# Swapping residues in an antibody Fv against a DRTGG domain-containing protein

The target was a DRTGG domain-containing protein from Bacillota: MVVNDLITILKGRCIASDSKINREIQYVFCCDTLKVVDDKASSDYAWVNSNVDKTSIDLAVKKSLSCIVIPYDITIEEDVIKYAEQNEIPIVSTGYCSYKVCSKIYEAFKERT

The starting Fv, numbered sequentially along each chain: VH: EVKLVESGGGLVQPGGSLSLSCAASGFTFSDYAMTWVRQPPGKALEWLALIGNEEEGGTTEYSASVKGRFTISRDNSQSILYLQMNALRAEDSATYYCTRSKTESTGIDYWGQGTTLTVSS VL: DIQMTQSPASLSVSVGETVTITCRATKNVWSSLAWYQQKQGRSPQLLVYAASTLKDGVPSRFSGSGSGTQFSLRINSLQSEDFGNYYCQHNLGGQRTFGGGTKLEIK

Modelled complex:
Amino acid sequence: MVVNDLITILKGRCIASDSKINREIQYVFCCDTLKVVDDKASSDYAWVNSNVDKTSIDLAVKKSLSCIVIPYDITIEEDVIKYAEQNEIPIVSTGYCSYKVCSKIYEAFKERT
Amino acid sequence: EVKLVESGGGLVQPGGSLSLSCAASGFTFSDYAMTWVRQPPGKALEWLALIGNEEEGGTTEYSASVKGRFTISRDNSQSILYLQMNALRAEDSATYYCTRSKTESTGIDYWGQGTTLTVSS
Amino acid sequence: DIQMTQSPASLSVSVGETVTITCRATKNVWSSLAWYQQKQGRSPQLLVYAASTLKDGVPSRFSGSGSGTQFSLRINSLQSEDFGNYYCQHNLGGQRTFGGGTKLEIK
């Protein structure tokens, strides 16, 4: 599964680094606590984060994450989008809430529905 | 250097049982999903079972051909993968490979050398 | 289980030719597909993962493409070391069914 698959699953859009949507997704991590992400997230994770800022981008680079997923159609500042583009971190935006994001991705991975 | 070394293959009668093991080294074993794949002589590869990494909770999946007869397990403290095989049949004769994937949803990035099981009547 | 249908079953070709191997899934597997090469008497080795990403160290003459239910492996300018067996495998949801394989032989 790659970042581009998440765009389809989540009826979303890529708002940064759309040249990198073929990156593999190995796991999905849903947590807004930066210390927990720093301690527990690993390379090629997709990060569901509702509070994206430049610090989030720095952490995604540090952990070699595949992308950030923004739920609730939350808008972020233009300079954060440009920062993500400069650091080659894809950002996927969706109207789904965090619960629905996780459940939709889980269902697609398991083929149980 | 990543290494996967299978052992426990041999000759068994139909209906018998056998346990395979795979010693893993050169990586953090608990970070990886592990699988068993077999190949009968001159035939295609067949996936048998998967066990998830520690983050995935060590969840297991089985192919329909072995579900109920085979059990995959792991010992993360010793870095050993196991396959318990019961009710063995002639069609279970194959080379058995231990394999590694980063997660349950990613491809196999390393293969062992294999161990050979023969089930003969 | 999701089944993979791989074709052709065998090819007889010359060095320098271009070949394409195809793989079809019975259900949408998204981009969760890998390609492996197995030389005679050896364990398989990963060539392509996530449908189109080459594993590090794999020559650029190999390329994977496709998504959903249809996938291809292309080998440009075939070399003598490329002969052997090729397998596709999906890896969606913990399942990992293989295609039937393609034997690539020297003509």

All structures and binding effects here were predicted by computation, and nothing was measured.

## Step 1: VH G107K and VL L92K

VH Gly107 had no steady contact, while VL Leu92 lay against target Phe109 and Glu111. In this variant, predicted recognition of the target improved, and it became the parent, the design on which further swaps were made.

VL Lys92 stayed against target Glu111, VH Lys107 grazed target Glu24, and VH Ser105 and Thr106 traded their earlier contacts for hydrogen bonds to that same Glu24. Lysines plausibly suited these acidic neighbours, though neither swap was tested alone.

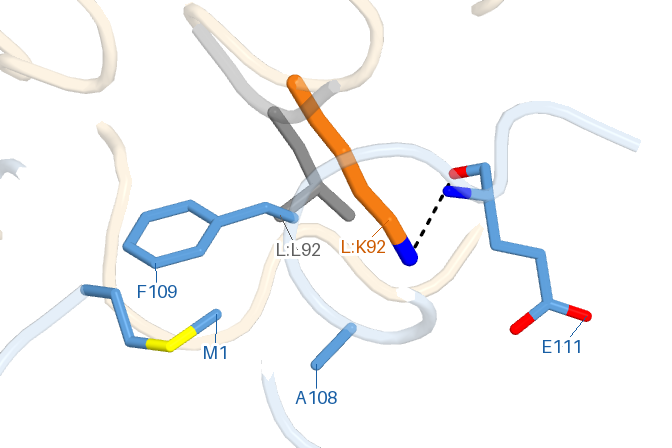
VL L92K near target Ala108, Phe109 and Glu111, with the old side chain gray, the new one orange and target residues blue. These views use one predicted model apiece and draw its polar contacts as dashes; only those that persist from model to model count as bonds in the text.

## Step 2: VL S52N/G93A

VL Ser52 had no regular partner, and VL Gly93 hydrogen-bonded to target Phe109, backbone to backbone. For the modelled complex, this pair was an affinity-reducing change and was dropped.

VL Asn52 bonded to target Asn22, and VL Ala93 kept the backbone bond while touching target Lys110 and Arg112. VL Ala50 lost target Glu24, but the contacts did not clearly explain the decline.

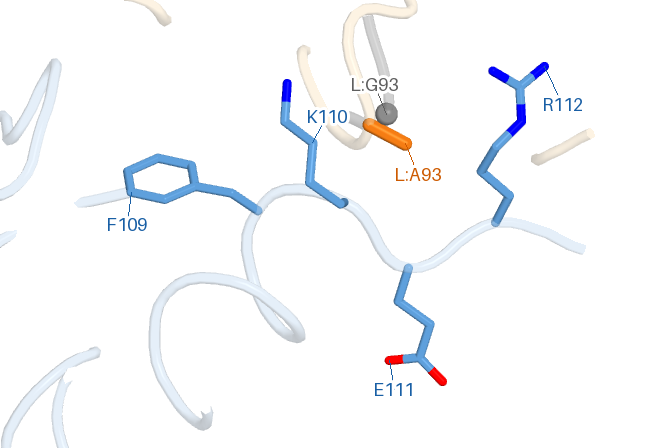
VL G93A beside target Phe109, Lys110, Glu111 and Arg112.

## Step 3: VL W30Q

VL Trp30 covered a helical patch made of target Asp5, Thr8, Ile9 and Ala108. When W30Q was applied, predicted binding went down sharply, so the parent stayed.

The variant could not be placed reliably on the target. A flexible, polar glutamine probably could not replace the broad indole surface.

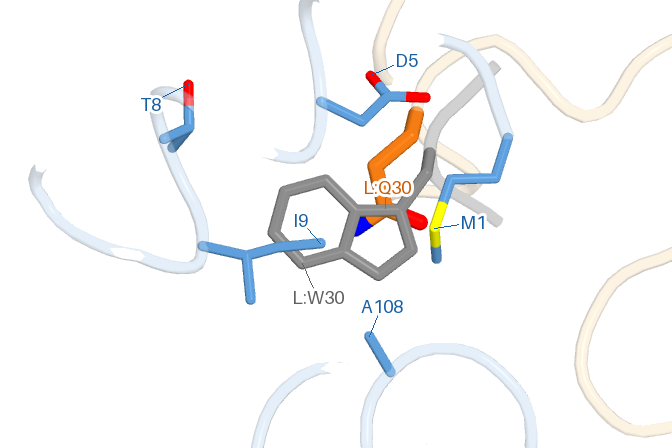
VL W30Q with target Asp5, Thr8, Ile9 and Ala108.

## Step 4: VH E104I

VH Glu104, in CDR-H3, formed a salt bridge with target Lys110 and touched target Gln26 and Phe109. Introducing E104I gave a decline in computed binding, and the swap was discarded.

VH Ile104 only brushed target Lys110. VH Ser105 and Thr106 lost their hydrogen bonds to target Glu24, although VH Lys107 gained a salt bridge there. In this parent, leaving target Lys110 without its acidic partner may have been the cost.

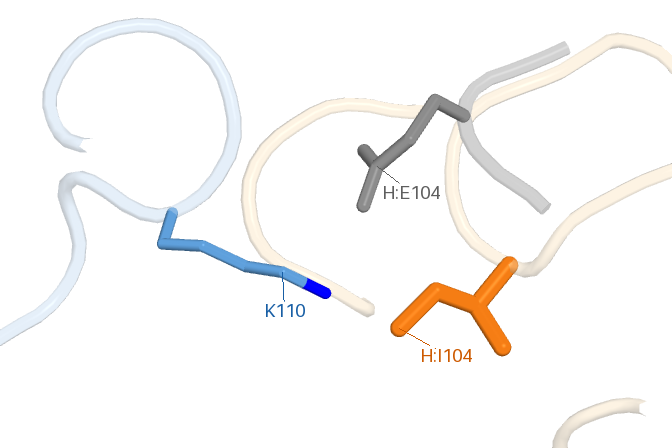
VH E104I near target Lys110, with the old binder laid onto the new pose.

## Step 5: VL W30F/K92F

VL Trp30 sat on its helical patch, and VL Lys92 rested against target Glu111. In the W30F/K92F variant, predicted recognition was far poorer than in the parent, which was retained.

No dependable pose emerged. Shrinking the ring and removing a positive charge beside a glutamate could each have hurt.

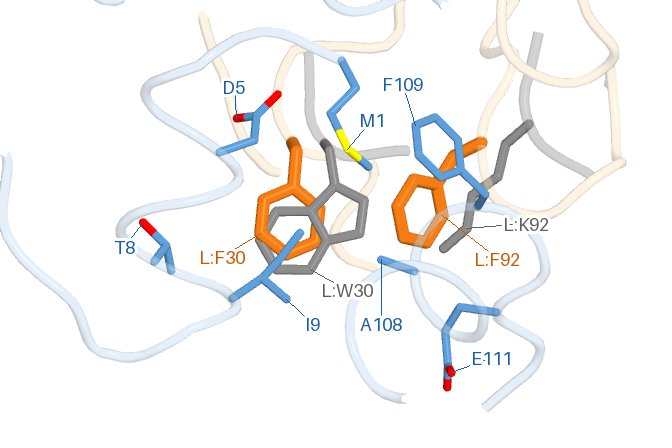
VL W30F/K92F with target Asp5, Ile9, Ala108 and Glu111.

## Step 6: VH E104Y/S105N/T106K/K107Y

VH Glu104 paired with target Lys110, while VH Ser105 and Thr106 hydrogen-bonded to target Glu24, which VH Lys107 skimmed. For the modelled complex, this rewrite of CDR-H3 was strongly affinity-reducing and was not kept.

The binding geometry was uncertain. Replacing a run of polar contacts with bulkier residues may have disrupted the loop's fit, but no single swap could be blamed.

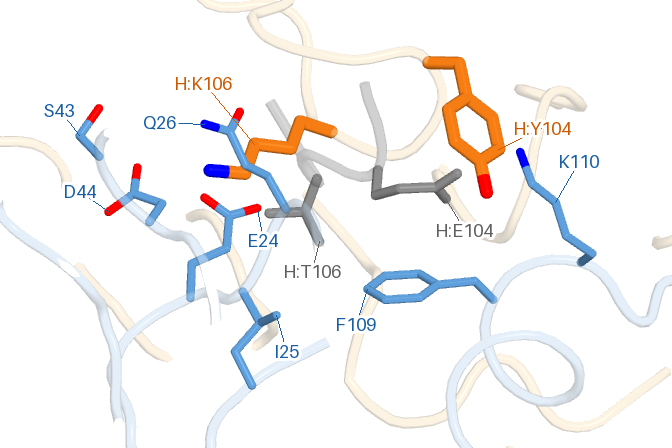
VH E104Y/T106K near target Glu24, Gln26 and Lys110, with the variant laid onto the parent's pose.

## Step 7: VH T106S

VH Thr106 bonded to target Glu24 through both backbone and side chain. With T106S applied, predicted binding went up, making this the new parent.

VH Ser106 lay against target Gln26 instead. VH Thr103 regained a hydrogen bond to that residue's backbone, and VH Ser105 left target Glu24 for Phe109. Losing the threonine methyl likely let the loop settle differently.

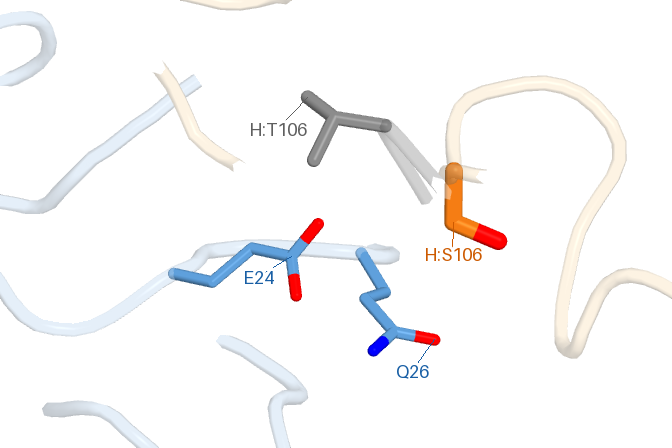
VH T106S with target Glu24 and Gln26, the old binder overlaid on the new pose.

## Step 8: VL W30F/S32T

VL Trp30 touched target Met1, Asp5, Thr8 and Ile9, and VL Ser32 bonded to the target's Met1 backbone. Introducing both swaps brought a large decline in predicted binding, so neither was kept.

VL Phe30 reached target Asp5, Ile9 and Ala108 but missed Met1 and Thr8, and VL Thr32 touched target Met1 without the hydrogen bond. Given steps 3 and 5, losing tryptophan was the likelier cause.

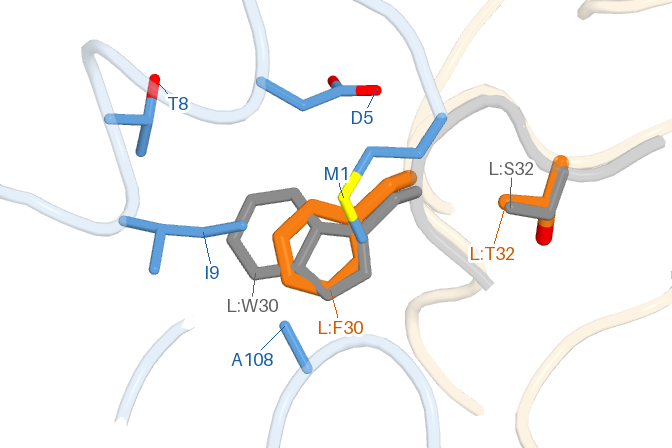
VL W30F/S32T against target Met1, Asp5, Thr8 and Ile9.

## Step 9: VH S106F and VL K92P

VH Ser106 contacted target Gln26, and VL Lys92 lay along target Glu111, bonding to its backbone. In this variant, computed recognition was much poorer, and the parent stood.

There was no trustworthy pose to inspect. Phenylalanine may have crowded a small site, or proline may have distorted CDR-L3 while removing its lysine.

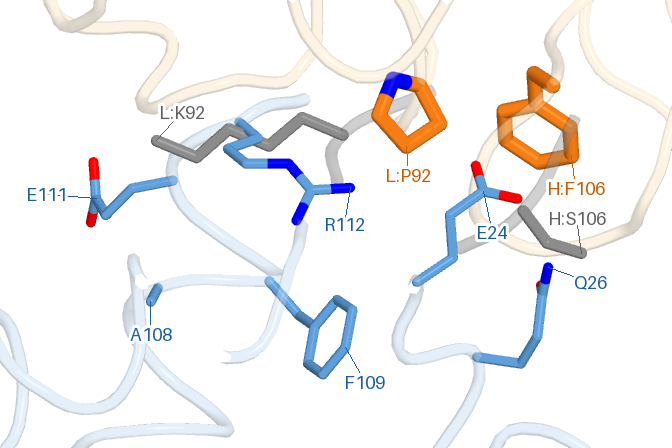
VH S106F and VL K92P with target Glu24, Gln26, Phe109 and Glu111.

## Step 10: VH T103K/K107M

VH Thr103 bonded to the backbone of target Gln26, and VH Lys107 by now formed a salt bridge with target Glu24. For the complex, this was predicted to be an affinity-reducing change, and it was set aside.

VH Lys103 reached target Gln26, Tyr27 and Tyr45, bonding to the last, while VH Met107 hardly met target Glu24. The added contacts apparently did not repay the lost backbone bond and salt bridge.

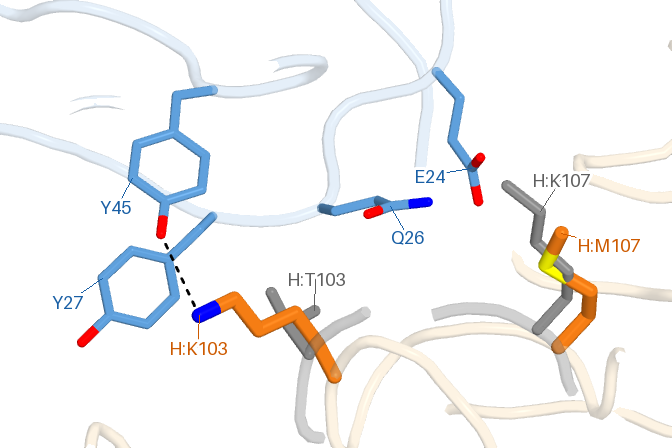
VH T103K/K107M with target Glu24, Gln26, Tyr27 and Tyr45.

## Step 11: VL S32G/Y49F

VL Ser32 bonded to the backbone of target Met1, and framework residue VL Tyr49 leaned on target Glu24. When S32G/Y49F was applied, predicted binding stayed about flat, leaving the parent unchanged.

VL Gly32 made only glancing contact, VL Phe49 still met target Glu24, and VH Ser106 gained a bond to target Gln26. Both VL hydroxyls seemed dispensable, unless gains and losses cancelled.

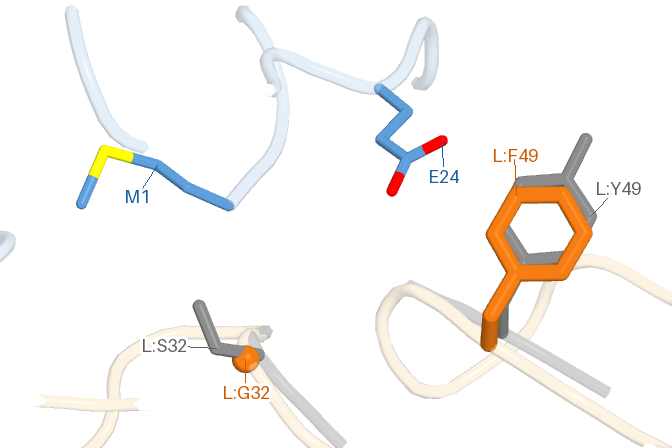
VL S32G/Y49F beside target Met1 and Glu24.

## Step 12: VH K102N/S106N/K107T and VL K92R

VH Lys102 and Ser106 touched target Gln26, VH Lys107 paired with target Glu24, and VL Lys92 held target Glu111. Introducing these swaps produced a steep decline in modelled binding, and none carried forward.

The new contacts could not be assigned with confidence. Losing the salt bridge may have contributed, as in step 10, but the effects were inseparable.

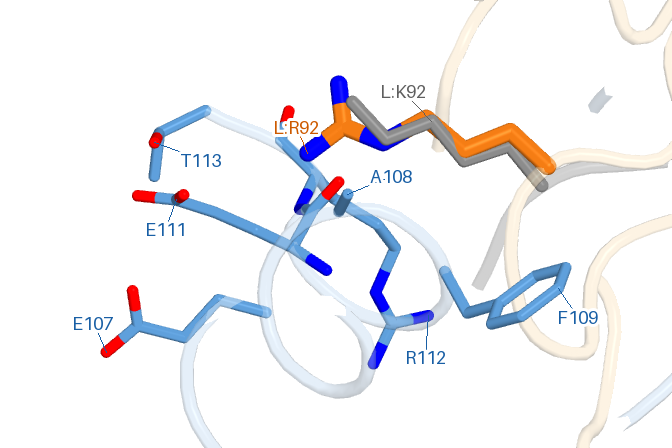
VL K92R near target Phe109, Glu111 and Arg112, with the variant overlaid on the parent's pose.

## Step 13: VH E55F/S105F and VL Y49F/Q95S

VH Glu55 touched target Tyr27, VH Ser105 target Phe109, VL Tyr49 target Glu24, and VL Gln95 target Arg112. In this variant, predicted recognition improved over the parent, which it replaced.

VH Phe105 nestled among target Tyr27, Tyr106, Phe109 and Lys110, and VH Phe55 met target Tyr27 and Phe29. VL Phe49 stayed on target Glu24, VL Ser95 hydrogen-bonded to target Glu111, and VH Glu61 moved its salt bridge from target Arg112 to Lys110. Covering the aromatic patch probably helped, although the gain belonged to the whole set.

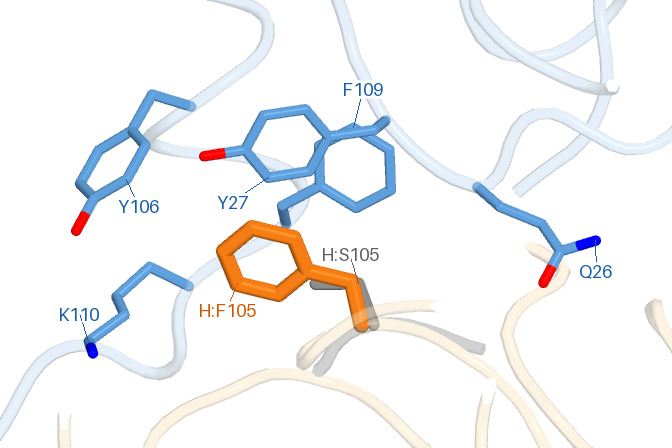
VH S105F among target Tyr27, Tyr106, Phe109 and Lys110.

## Step 14: VL S31R

VL Ser31, in CDR-L1, touched target Val2 and bonded to target Asp5 through both backbone and hydroxyl. For the modelled complex, S31R was a strongly affinity-reducing change and was dropped.

VL Arg31 kept the backbone bond but lost the side-chain one, and VL Ser95 lost its bonds to target Glu111. A short hydroxyl seemingly fitted target Asp5 better than a long side chain, even one of complementary charge.

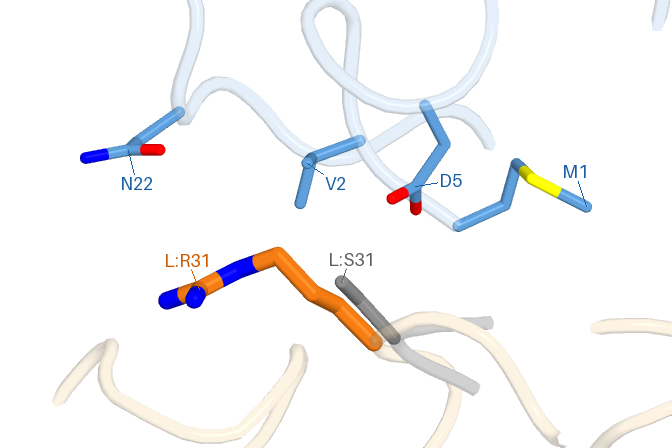
VL S31R with target Met1, Val2, Asp5 and Asn22.

## Step 15: VH E104D and VL S31R

VH Glu104 now only grazed target Tyr27 and Lys110, while VL Ser31 held target Asp5. With both swaps applied, predicted binding went far down, so the parent remained.

No reliable pose was found. S31R had caused a large loss alone, so this said little about E104D.

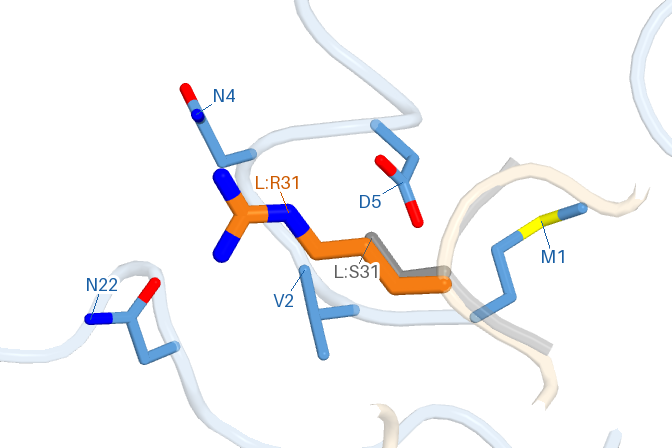
VL S31R near target Val2, Asn4 and Asp5.

## Step 16: VH E104P and VL N91H

VH Glu104 had only those faint contacts, and VL Asn91 had no steady one. Introducing the pair gave an improvement in predicted binding, and both were kept.

Neither new residue consistently touched the target, so any effect was probably indirect. VH Glu56 gained a hydrogen bond to target Tyr27, and VL Lys92 reached target Ala108. Proline may have stiffened CDR-H3, though it was not tested alone. Unlike in step 4, VH Glu61 already paired with target Lys110, which perhaps made VH Glu104 expendable.

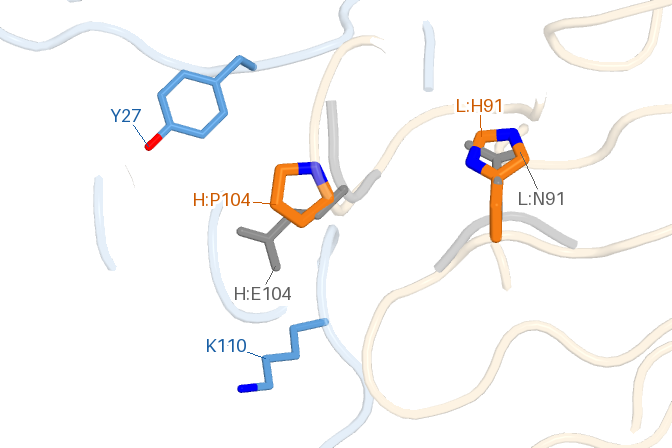
VH E104P and VL N91H with target Tyr27 and Lys110.

## The resulting design

The best design came from step 16 and carried VH E55F/E104P/S105F/T106S/G107K and VL Y49F/N91H/L92K/Q95S. It was predicted to bind far better than the start, with a confidently modelled interface.

Its sequence: VH: EVKLVESGGGLVQPGGSLSLSCAASGFTFSDYAMTWVRQPPGKALEWLALIGNEFEGGTTEYSASVKGRFTISRDNSQSILYLQMNALRAEDSATYYCTRSKTPFSKIDYWGQGTTLTVSS VL: DIQMTQSPASLSVSVGETVTITCRATKNVWSSLAWYQQKQGRSPQLLVFAASTLKDGVPSRFSGSGSGTQFSLRINSLQSEDFGNYYCQHHKGGSRTFGGGTKLEIK

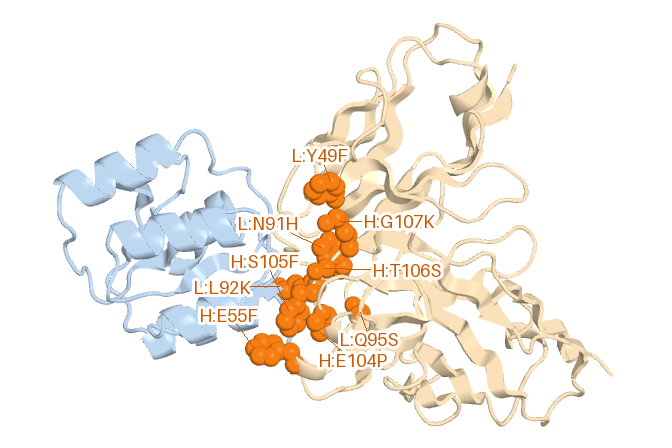
The whole final complex, with the target pale blue, the binder pale orange and side chains changed from the start as orange spheres.

## What this target wants from a binder

The predictions most clearly favored VL Trp30 over target Asp5, Thr8, Ile9 and Ala108, with VL Ser31 bonding to that aspartate, and a small serine at VH 106 beside target Gln26. Single swaps supported each of these.

Combined swaps pointed to phenylalanines at VH 55 and 105 around target Tyr27, VH Thr103 on the target's Gln26 backbone, VH Lys107 opposite target Glu24, and VL Lys92, Gly93 and Ser95 along target Ala108 to Glu111. An acidic partner for target Lys110 also looked useful, with proline accepted at VH 104 once VH Glu61 filled that role.

The predictions disfavored shrinking VL Trp30, putting arginine at VL 31, and combinations that enlarged VH 106 or removed the charge at VH 107. Extra contacts alone did not guarantee better predicted binding.